The target is a putative NAD(P)H nitroreductase, or possibly one domain of it, and the binder is a 90-residue minibinder.

Target sequence: MPSPIIDFLLTRNSAPIPELRAPAPSDSEIETMLRAATRVPDHGRLEPWRFILYRGDARIEIGNKLAELAERREGPLPEGRRNQELARFSRAPLVIGVVSSPKENPKIPQWEMFLSGGMAAMNLMTAANALGYGTNMITNWYSDVEEGRALLGLAPHERVVGFIHIGSYEGTAPERPRPDVAKLHSDYTGPWEG

Starting binder sequence: MSYKNYFAETDDGKEFIKKAKDMSAKEILEKIKEMKPKIYAAGGDADDLFDLLMAVGKELSDEKAKEAIKEAEKSGSLTLAFAAQGLLSK

Modelled complex:
């Protein structure tokens, strides 16, 4: 019989962010999700990630700061665009920023630390889904801008892995085309001939 | 760096933008409904639909944009109601 975990992995989808509603995960559920998120490969056990919770009124304050930053960069925003910036972090009841927080290490390259952050993000979403919540991880322009990262609470050396939007979700998440696995593997036949 | 409006550059997105000024509010809503699953299937999300609709909204009068938003709100879809706000792009 197929395992429940395999069935889940073969059927999970992102929930549409505007359809994520209260209630958000409880504090104990968030702790469970973060314990799952941190149970991932981590070369050298460096713990090169951290998690920022965006909830309550902080989500509104972030929207104000994003709109102001966009206006400083681009000039006055159209009404729709300004409203989009205001809503980015408040349209779901909880957002968790997965932050790559690399350590200096003479033997372990920082790109491995960033990969560990990606594994943590995937486990976080999986745990939230297993607890009955919808999830959707995105980034946008504010992730690629130093001042955007700073206003979101990242240090200069840190990078965004993703912002996981989390909430109660009662719909069926839309299906997406999935990769043709047959085109994505081969047997090893020797060194690259390039 | 700003993100590009990827779906405004697709064939379907360009067609929608080109034709928008000649559509009624109800026709605009039906086109939004048509675009949503295409965007999601291509790996997009509600922000991508919103961003496409900002480009569409530049082709509309304010009155038409507000009419189309009211039609999207009547649909009962939170995603359509959210994304249609992008039509306020002037």
């Amino acid at each position: 019989m197929p395992s429940p975990i395999i069935d889940f992995l073969l059927t999970r989808n992102s929930a549409p962010i505007p359809e994520l509603r209260a209630p958000a995960p409880s504090d104990s559920e968030i702790e469970t999700m973060l314990r799952a998120a941190t149970r991932v490969p981590d070369h050298g056990r460096l713990e090169p990630w951290r998690f920022i919770l965006y909830r309550g009124d902080a989500r509104i304050e972030i929207g104000n700061k994003l709109a102001e930053l966009a206006e400083r960069r681009e000039g006055p925003l159209p009404e729709g665009r300004r409203n989009q910036e205001l809503a980015r972090f408040s349209r779901a009841p909880l957002v968790i920023g997965v932050v790559s927080s690399p350590k200096e290490n003479p033997k372990i390259p920082q790109w491995e630390m960033f990969l560990s952050g990606g594994m943590a993000a995937m486990n976080l979403m999986t745990a939230a889904n297993a607890l009955g919540y919808g999830t959707n991880m995105i980034t946008n322009w504010y992730s690629d801008v130093e001042e955007g990262r700073a206003l979101l609470g990242l240090a200069p050396h840190e990078r965004v892995v993703g912002f996981i939007h989390i909430g109660s979700y009662e719909g069926t998440a839309p299906e997406r085309p999935r990769p043709d696995v047959a085109k994505l593997h081969s047997d090893y036949t020797g060194p690259w001939e390039g | 760096m700003s993100y590009k409006n990827y779906f405004a550059e697709t064939d379907d997105g360009k067609e929608f933008i080109k034709k928008a000024k000649d559509m009624s509010a109800k026709e605009i809503l039906e086109k939004i409904k048509e675009m949503k699953p295409k965007i999601y299937a291509a790996g997009g999300d509600a922000d991508d639909l919103f961003d496409l609709l900002m480009a569409v909204g530049k082709e509309l009068s304010d009155e038409k944009a507000k009419e189309a938003i009211k039609e999207a709100e009547k649909s009962g879809s939170l995603t359509l109601a959210f994304a249609a706000q992008g039509l306020l792009s002037k």

The site comprises three main parts of the target: a proline-rich stretch from Pro16 to Arg21, a largely helical segment from Pro78 to Gln84 with Arg91 nearby, and a loop from Pro174 to Pro177. All structures and mutational effects described here come from computation, not experiment. Each candidate derives from, and is compared with, the best design so far, called the parent.

## Candidate 1: Q85N

Predicted affinity following Q85N turns out far lower. Binder Gln85, in helix 5, only grazes target Gly80 and Asn83, yet shortening it by one methylene leaves the binder without a reliable placement. Such light contacts do not explain so large a loss. The starting design remains the parent.

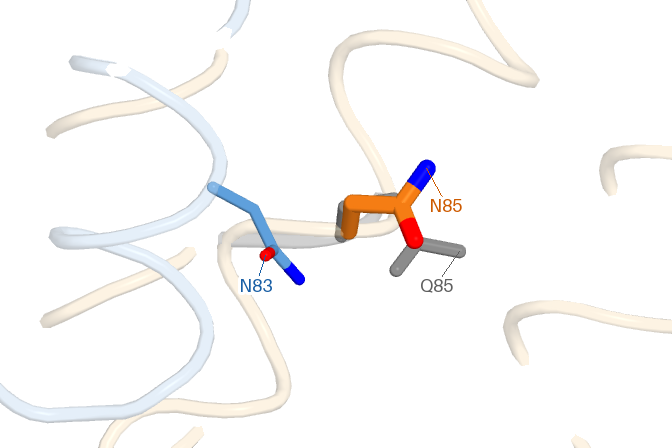
Q85N beside target Asn83, with the old side chain in gray, the new one in orange and the target in blue. Each close-up shows one of several predicted models, with close polar atoms joined by dashes; the text counts only contacts that most of the models share.

## Candidate 2: Y40R

Y40R is expected to leave binding about unchanged. In helix 2, binder Tyr40 rests against target Pro16 and Pro174. Arginine keeps the Pro174 contact and hydrogen-bonds to the target backbone at Ser14 and Pro174. It also brings a positive charge close to target Arg176, which loses its hydrogen bond to binder Gly44. The gains and losses may cancel, and Tyr40 is retained.

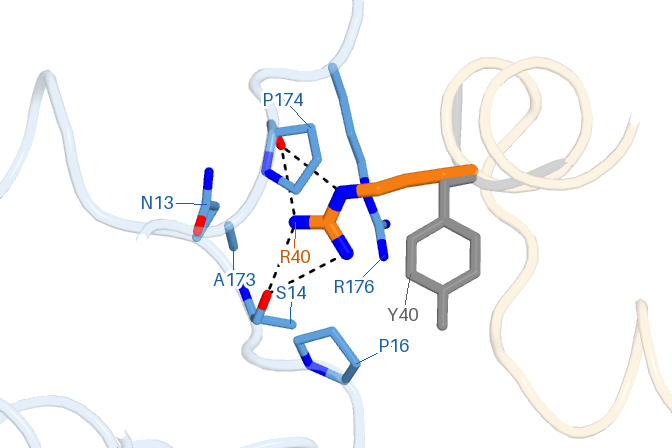
Y40R with target residues including Ser14, Pro16, Pro174 and Arg176.

## Candidate 3: A46E

In the A46E variant, the modelled interaction with the target is roughly preserved. Binder Ala46, in helix 3, touches target Pro18, and the longer glutamate also reaches Pro16. Neighboring binder Asp47 loses its hydrogen bond to target Gln84, perhaps offsetting the added packing. The mutation is not adopted.

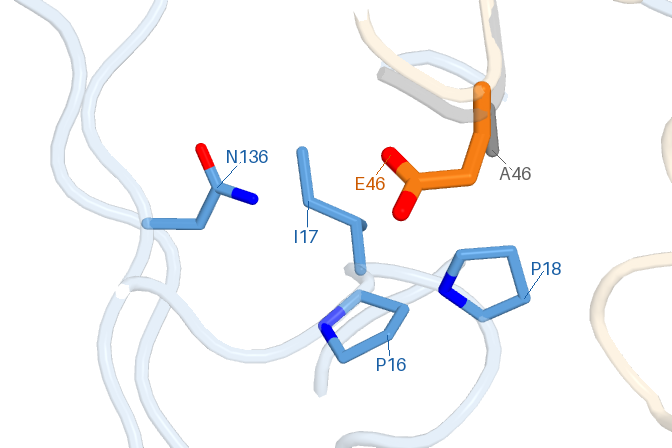
A46E with target Pro16, Ile17, Pro18 and Asn136.

## Candidate 4: L78R

L78R is predicted to make the binder more potent than the parent at binding the target. Binder Leu78, in helix 5, lies against target Glu19. Arginine instead extends along target Pro18 and Arg21, while its backbone hydrogen-bonds to Glu19. Binder Thr79 gains a backbone hydrogen bond to the same glutamate, and binder Met1 meets target Asp144. The broader packing and new bonds apparently outweigh any repulsion between the two arginines. This candidate becomes the parent.

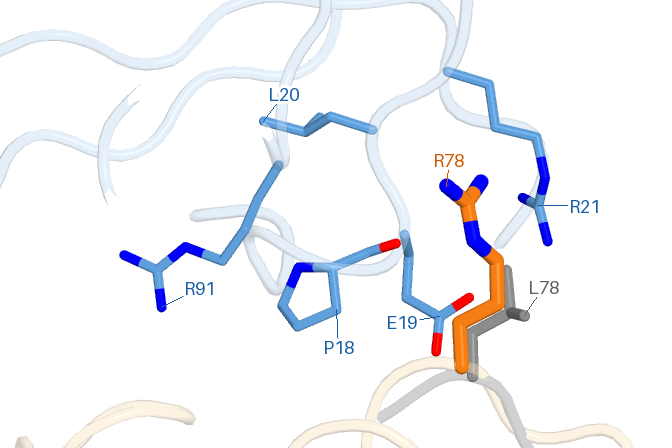
L78R with target Pro18, Glu19, Leu20, Arg21 and Arg91.

## Candidate 5: R78E

The R78E change severely hurts computed binding. Glutamate forms a salt bridge with target Arg21, but the packing against target Pro18 and Arg21 disappears, as do the backbone hydrogen bonds from binder positions 78 and 79 to target Glu19. One charge pair seems a poor substitute for this network, and an acid may also be unwelcome near Glu19. Arg78 stays.

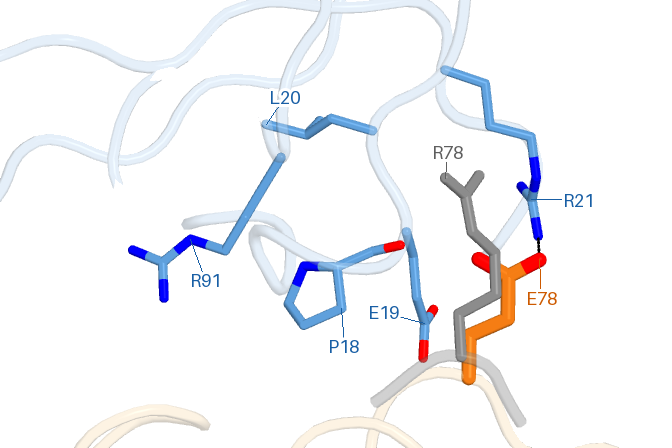
R78E with target residues including Pro18, Glu19 and Arg21.

## Candidate 6: Y40S and G43D

Following Y40S and G43D, predicted affinity is lower. Binder Tyr40 contacts target Pro16 and Pro174 and hydrogen-bonds through its backbone to target Arg176, whereas the small serine makes no lasting contact. In the adjacent binder loop, Asp43 turns a marginal contact with Arg176 into a salt bridge. Binder Met1 also leaves target Asp144. Lost packing may outweigh the new charge pair, although the two effects cannot be separated. Neither mutation is kept.

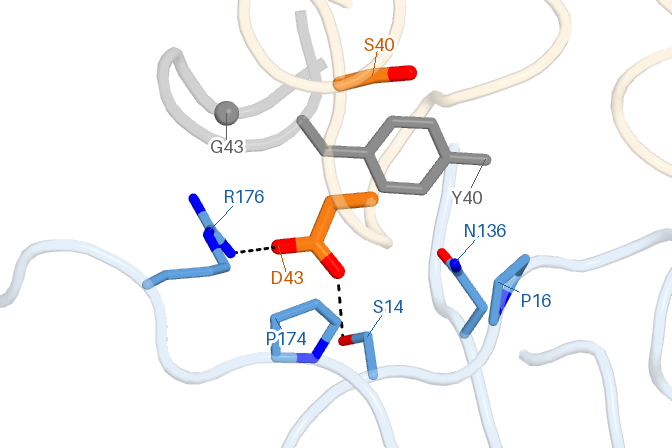
Y40S and G43D with target residues including Pro16, Pro174 and Arg176.

## Candidate 7: D47M and R78Q

D47M and R78Q together are expected to weaken binding greatly. In the parent, binder Asp47 in helix 3 hydrogen-bonds to target Gln84 and forms salt bridges with target Arg88 and Arg91. Methionine cannot pair with these charges, and glutamine lacks the reach and charge of binder Arg78. No trustworthy complex is obtained, and the loss cannot be assigned to either mutation alone. The parent is unchanged.

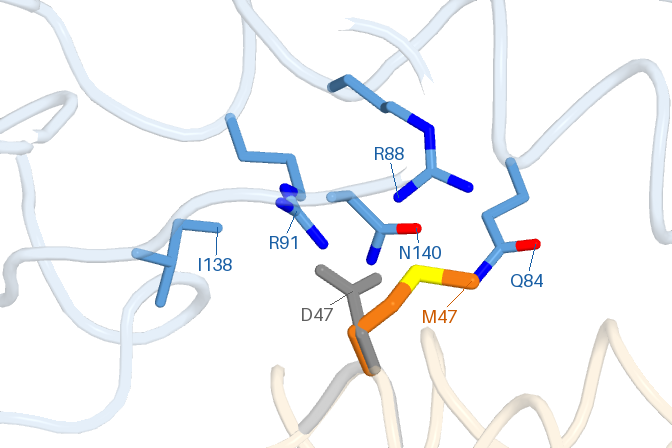
D47M, with the variant superimposed on the earlier design's pose, near target Gln84, Arg88 and Arg91.

## Candidate 8: A46E and F82Y

In the variant carrying A46E and F82Y, the modelled interaction is strengthened. Binder Glu46 keeps alanine's contact with target Pro18, adds Pro16 and hydrogen-bonds to the Ile17 backbone. In helix 5, binder Tyr82 preserves phenylalanine's packing against target Pro18 and Arg91, adds Gln84, and hydrogen-bonds to both Gln84 and Arg91. Binder Gly43 gains a backbone hydrogen bond to target Arg176, while binder Tyr40 and Met1 lose some contacts.

A46E alone is neutral in an earlier parent, which suggests a role for the tyrosine hydroxyl, but F82Y is not tested alone and the two may cooperate. Both pass into the new parent.

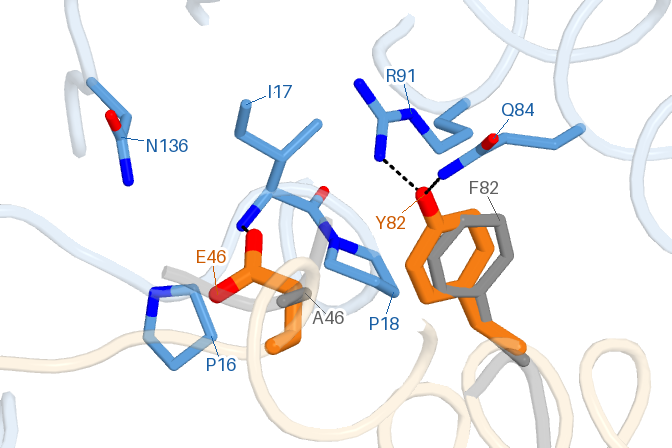
F82Y and A46E with target residues including Pro16, Ile17, Pro18, Gln84 and Arg91.

## Candidate 9: R78F

R78F is predicted to render the binder less potent at binding the target. Phenylalanine packs against target Pro18, Glu19 and Arg21 and keeps the backbone hydrogen bond to Glu19, while binder Met54 gains contacts with target Pro78 and Arg81. These contacts do not account for the decline. Arginine's flexibility, or its positive charge near target Glu19, may supply something that leucine, glutamate and phenylalanine do not. Arg78 is retained.

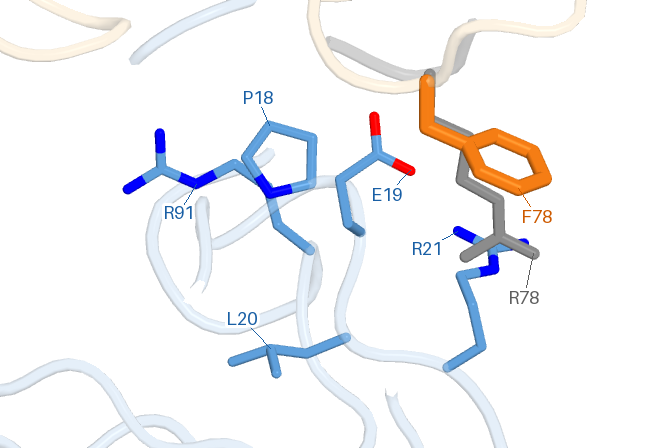
R78F with target residues including Pro18, Glu19 and Arg21.

## Candidate 10: Y3A

The Y3A change is essentially neutral for computed binding. Binder Tyr3, in the N-terminal loop, contacts target Thr139, Asn140 and Trp141 in the starting design, but has no persistent partner in the current parent. Alanine has none either, so the ring appears dispensable here. The parent keeps Tyr3.

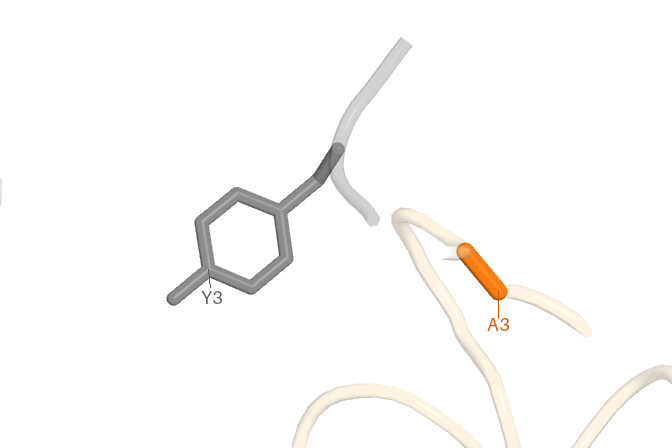
Y3A, with the old binder superimposed on the new pose and no target residue close enough to draw.

## Candidate 11: D45A and Y82F

Predicted affinity following D45A and Y82F turns out lower. Binder loop position 45 only brushes target Arg176 with either side chain. Binder Phe82 packs against target Pro18, Ala87 and Arg91, but cannot make tyrosine's hydrogen bonds to Gln84 and Arg91. Binder Phe50 loses contact with target Gly80, and binder Asp47 gains a hydrogen bond to target Asn140. The missing hydroxyl is a plausible cause, though D45A may also contribute. Both mutations are discarded.

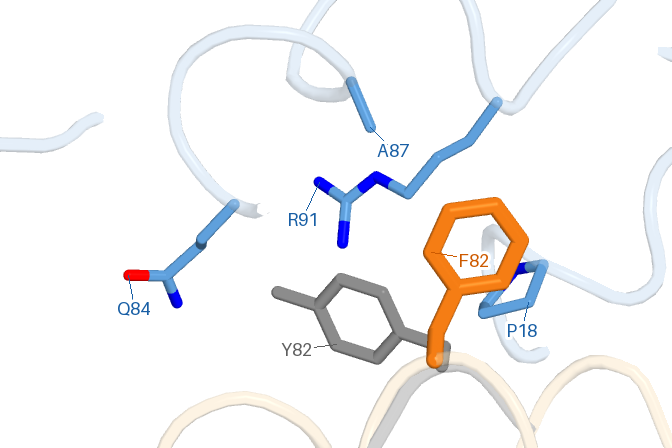
Y82F with target Pro18, Gln84, Ala87 and Arg91.

## Candidate 12: E46Q

E46Q is expected to weaken binding. Glutamine keeps the hydrogen bond to the target Ile17 backbone and the contact with Pro18, but packs against Ile17 in place of Pro16, which binder Tyr40 now touches. Because the two side chains are so similar in shape, the negative charge may matter, although no salt bridge is seen at this position. Glu46 stays.

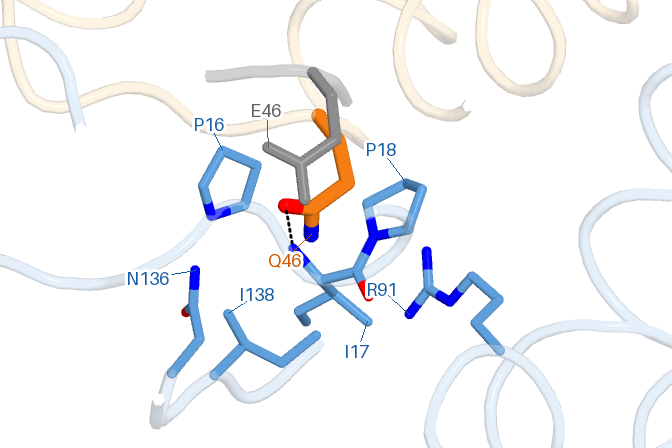
E46Q with target residues including Pro16, Ile17, Pro18 and Arg91.

## Candidate 13: G44E

In the G44E variant, the modelled interaction is weakened. This binder loop position hydrogen-bonds through its backbone to target Arg176 both before and after, and glutamate adds no salt bridge. The contacts therefore offer no explanation, but glycine may permit a loop geometry that is less accessible to larger residues. Gly44 is retained.

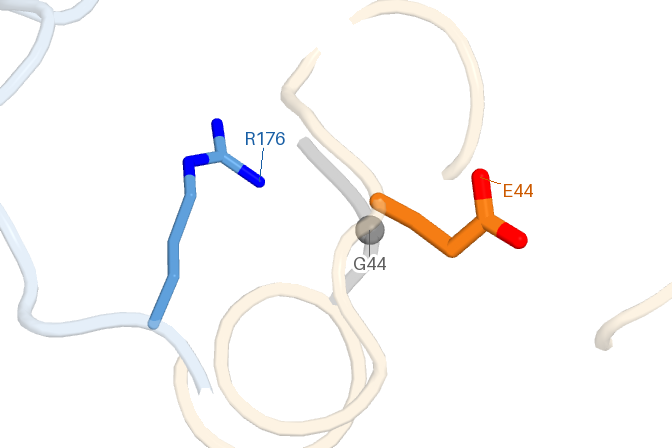
G44E beside target Arg176.

## Candidate 14: D47Y and Q85T

D47Y with Q85T is predicted to make a far less potent binder than the parent. Binder Tyr47 trades the salt bridge with target Arg91 for packing against target Ile17 and Ile138. Binder Thr85 loses glutamine's hydrogen bond to target Asn83 and only skims Gly80. In addition, binder Arg78 loses its bond to target Glu19, and binder Tyr82 loses its bond to target Arg91 and its packing against Gln84. Either mutation could underlie this wider disruption, and neither is adopted.

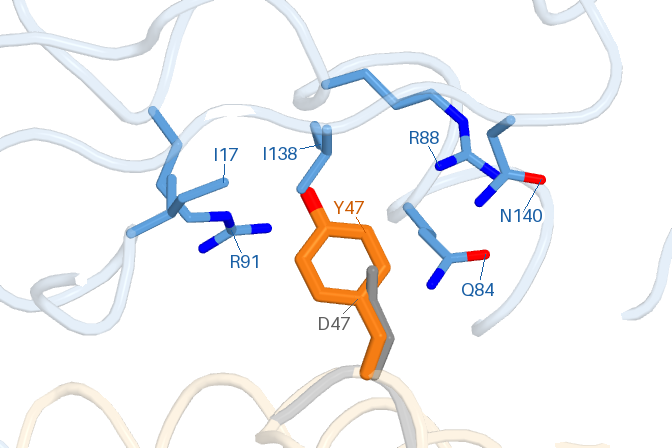
D47Y with target residues including Ile17, Gln84, Arg91 and Ile138.

## Candidate 15: L88K

The L88K change hurts computed binding. Binder Leu88, in the C-terminal loop, rests on target Glu79 and shares a main-chain hydrogen bond with target Gly80. Lysine keeps both and adds a salt bridge to Glu79. However, binder Gly43 loses its bond to target Arg176, and binder Tyr82 no longer packs against target Gln84. The new charge pair may be worth too little to offset these shifts. Leu88 stays.

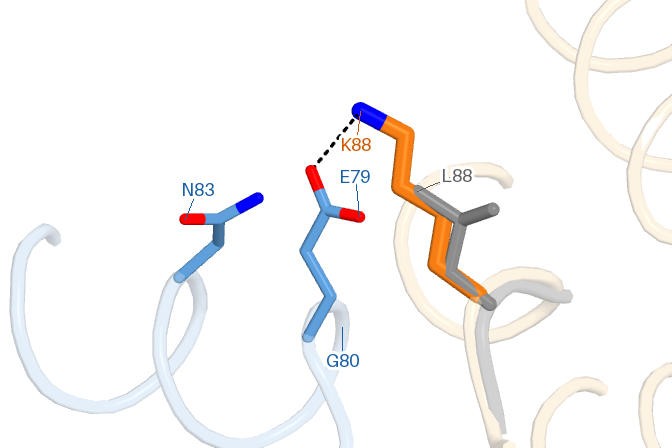
L88K with target Glu79, Gly80 and Asn83.

## Candidate 16: M1I and M54V

Following M1I and M54V, predicted affinity is about unchanged. Neither residue at binder position 1 has a stable target contact. Binder Met54, in helix 3, lightly touches target Pro78 and Arg81, and the shorter valine makes no lasting contact. Both positions appear peripheral, and the parent is retained.

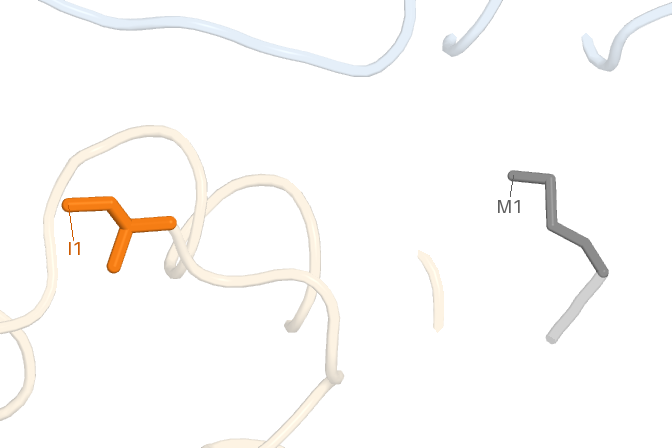
M1I, with the old binder superimposed on the new pose and no target residue near enough to show.

## Final design

The best design is candidate 8, which carries A46E, L78R and F82Y. It is predicted to bind far better than the starting design, and its interface is modelled with confidence.

Final binder sequence: MSYKNYFAETDDGKEFIKKAKDMSAKEILEKIKEMKPKIYAAGGDEDDLFDLLMAVGKELSDEKAKEAIKEAEKSGSRTLAYAAQGLLSK

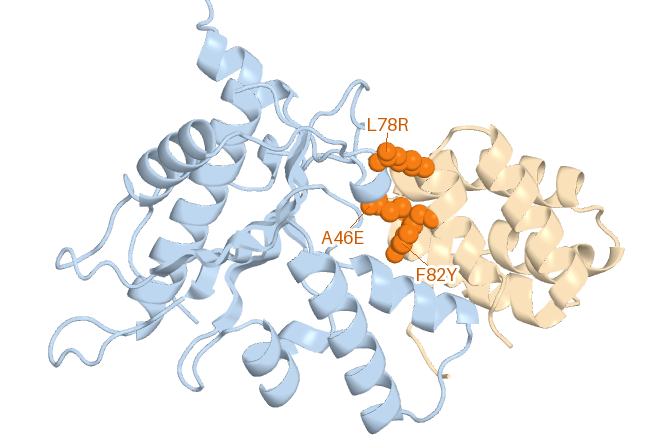
The final complex, with the target in pale blue, the binder in pale orange and the side chains introduced by A46E, L78R and F82Y as orange spheres.

## What the target favors

The predictions favor an interface carried by binder helices 3 and 5. Along the target's proline-rich stretch, they prefer glutamate to glutamine at binder position 46 and arginine at 78, with binder Thr79 hydrogen-bonding to target Glu19. Facing target Gln84 and Arg91, they favor aspartate at 47 and a hydrogen-bonding aromatic ring, tyrosine, at 82, although both preferences rest on paired mutations. Binder position 85 favors glutamine, which reaches target Asn83.

At the edges, the favored design keeps binder Gly43 and Gly44 for backbone bonds to target Arg176, a large side chain at 40 against target Pro174, and leucine at 88 against target Glu79. Binder Phe50 covers target Gly80 and Gln84 but is not varied, while binder positions 1, 3 and 54 tolerate the substitutions tried.

The predictions argue against shortening binder Gln85, placing an acid or a hydrophobic residue at 78, and probably replacing Asp47 with a bulky uncharged residue. They also discourage adding a charge merely because an opposite one is near: the candidates with new salt bridges at binder positions 43, 78 and 88 all lose other contacts, and all are predicted to bind more weakly.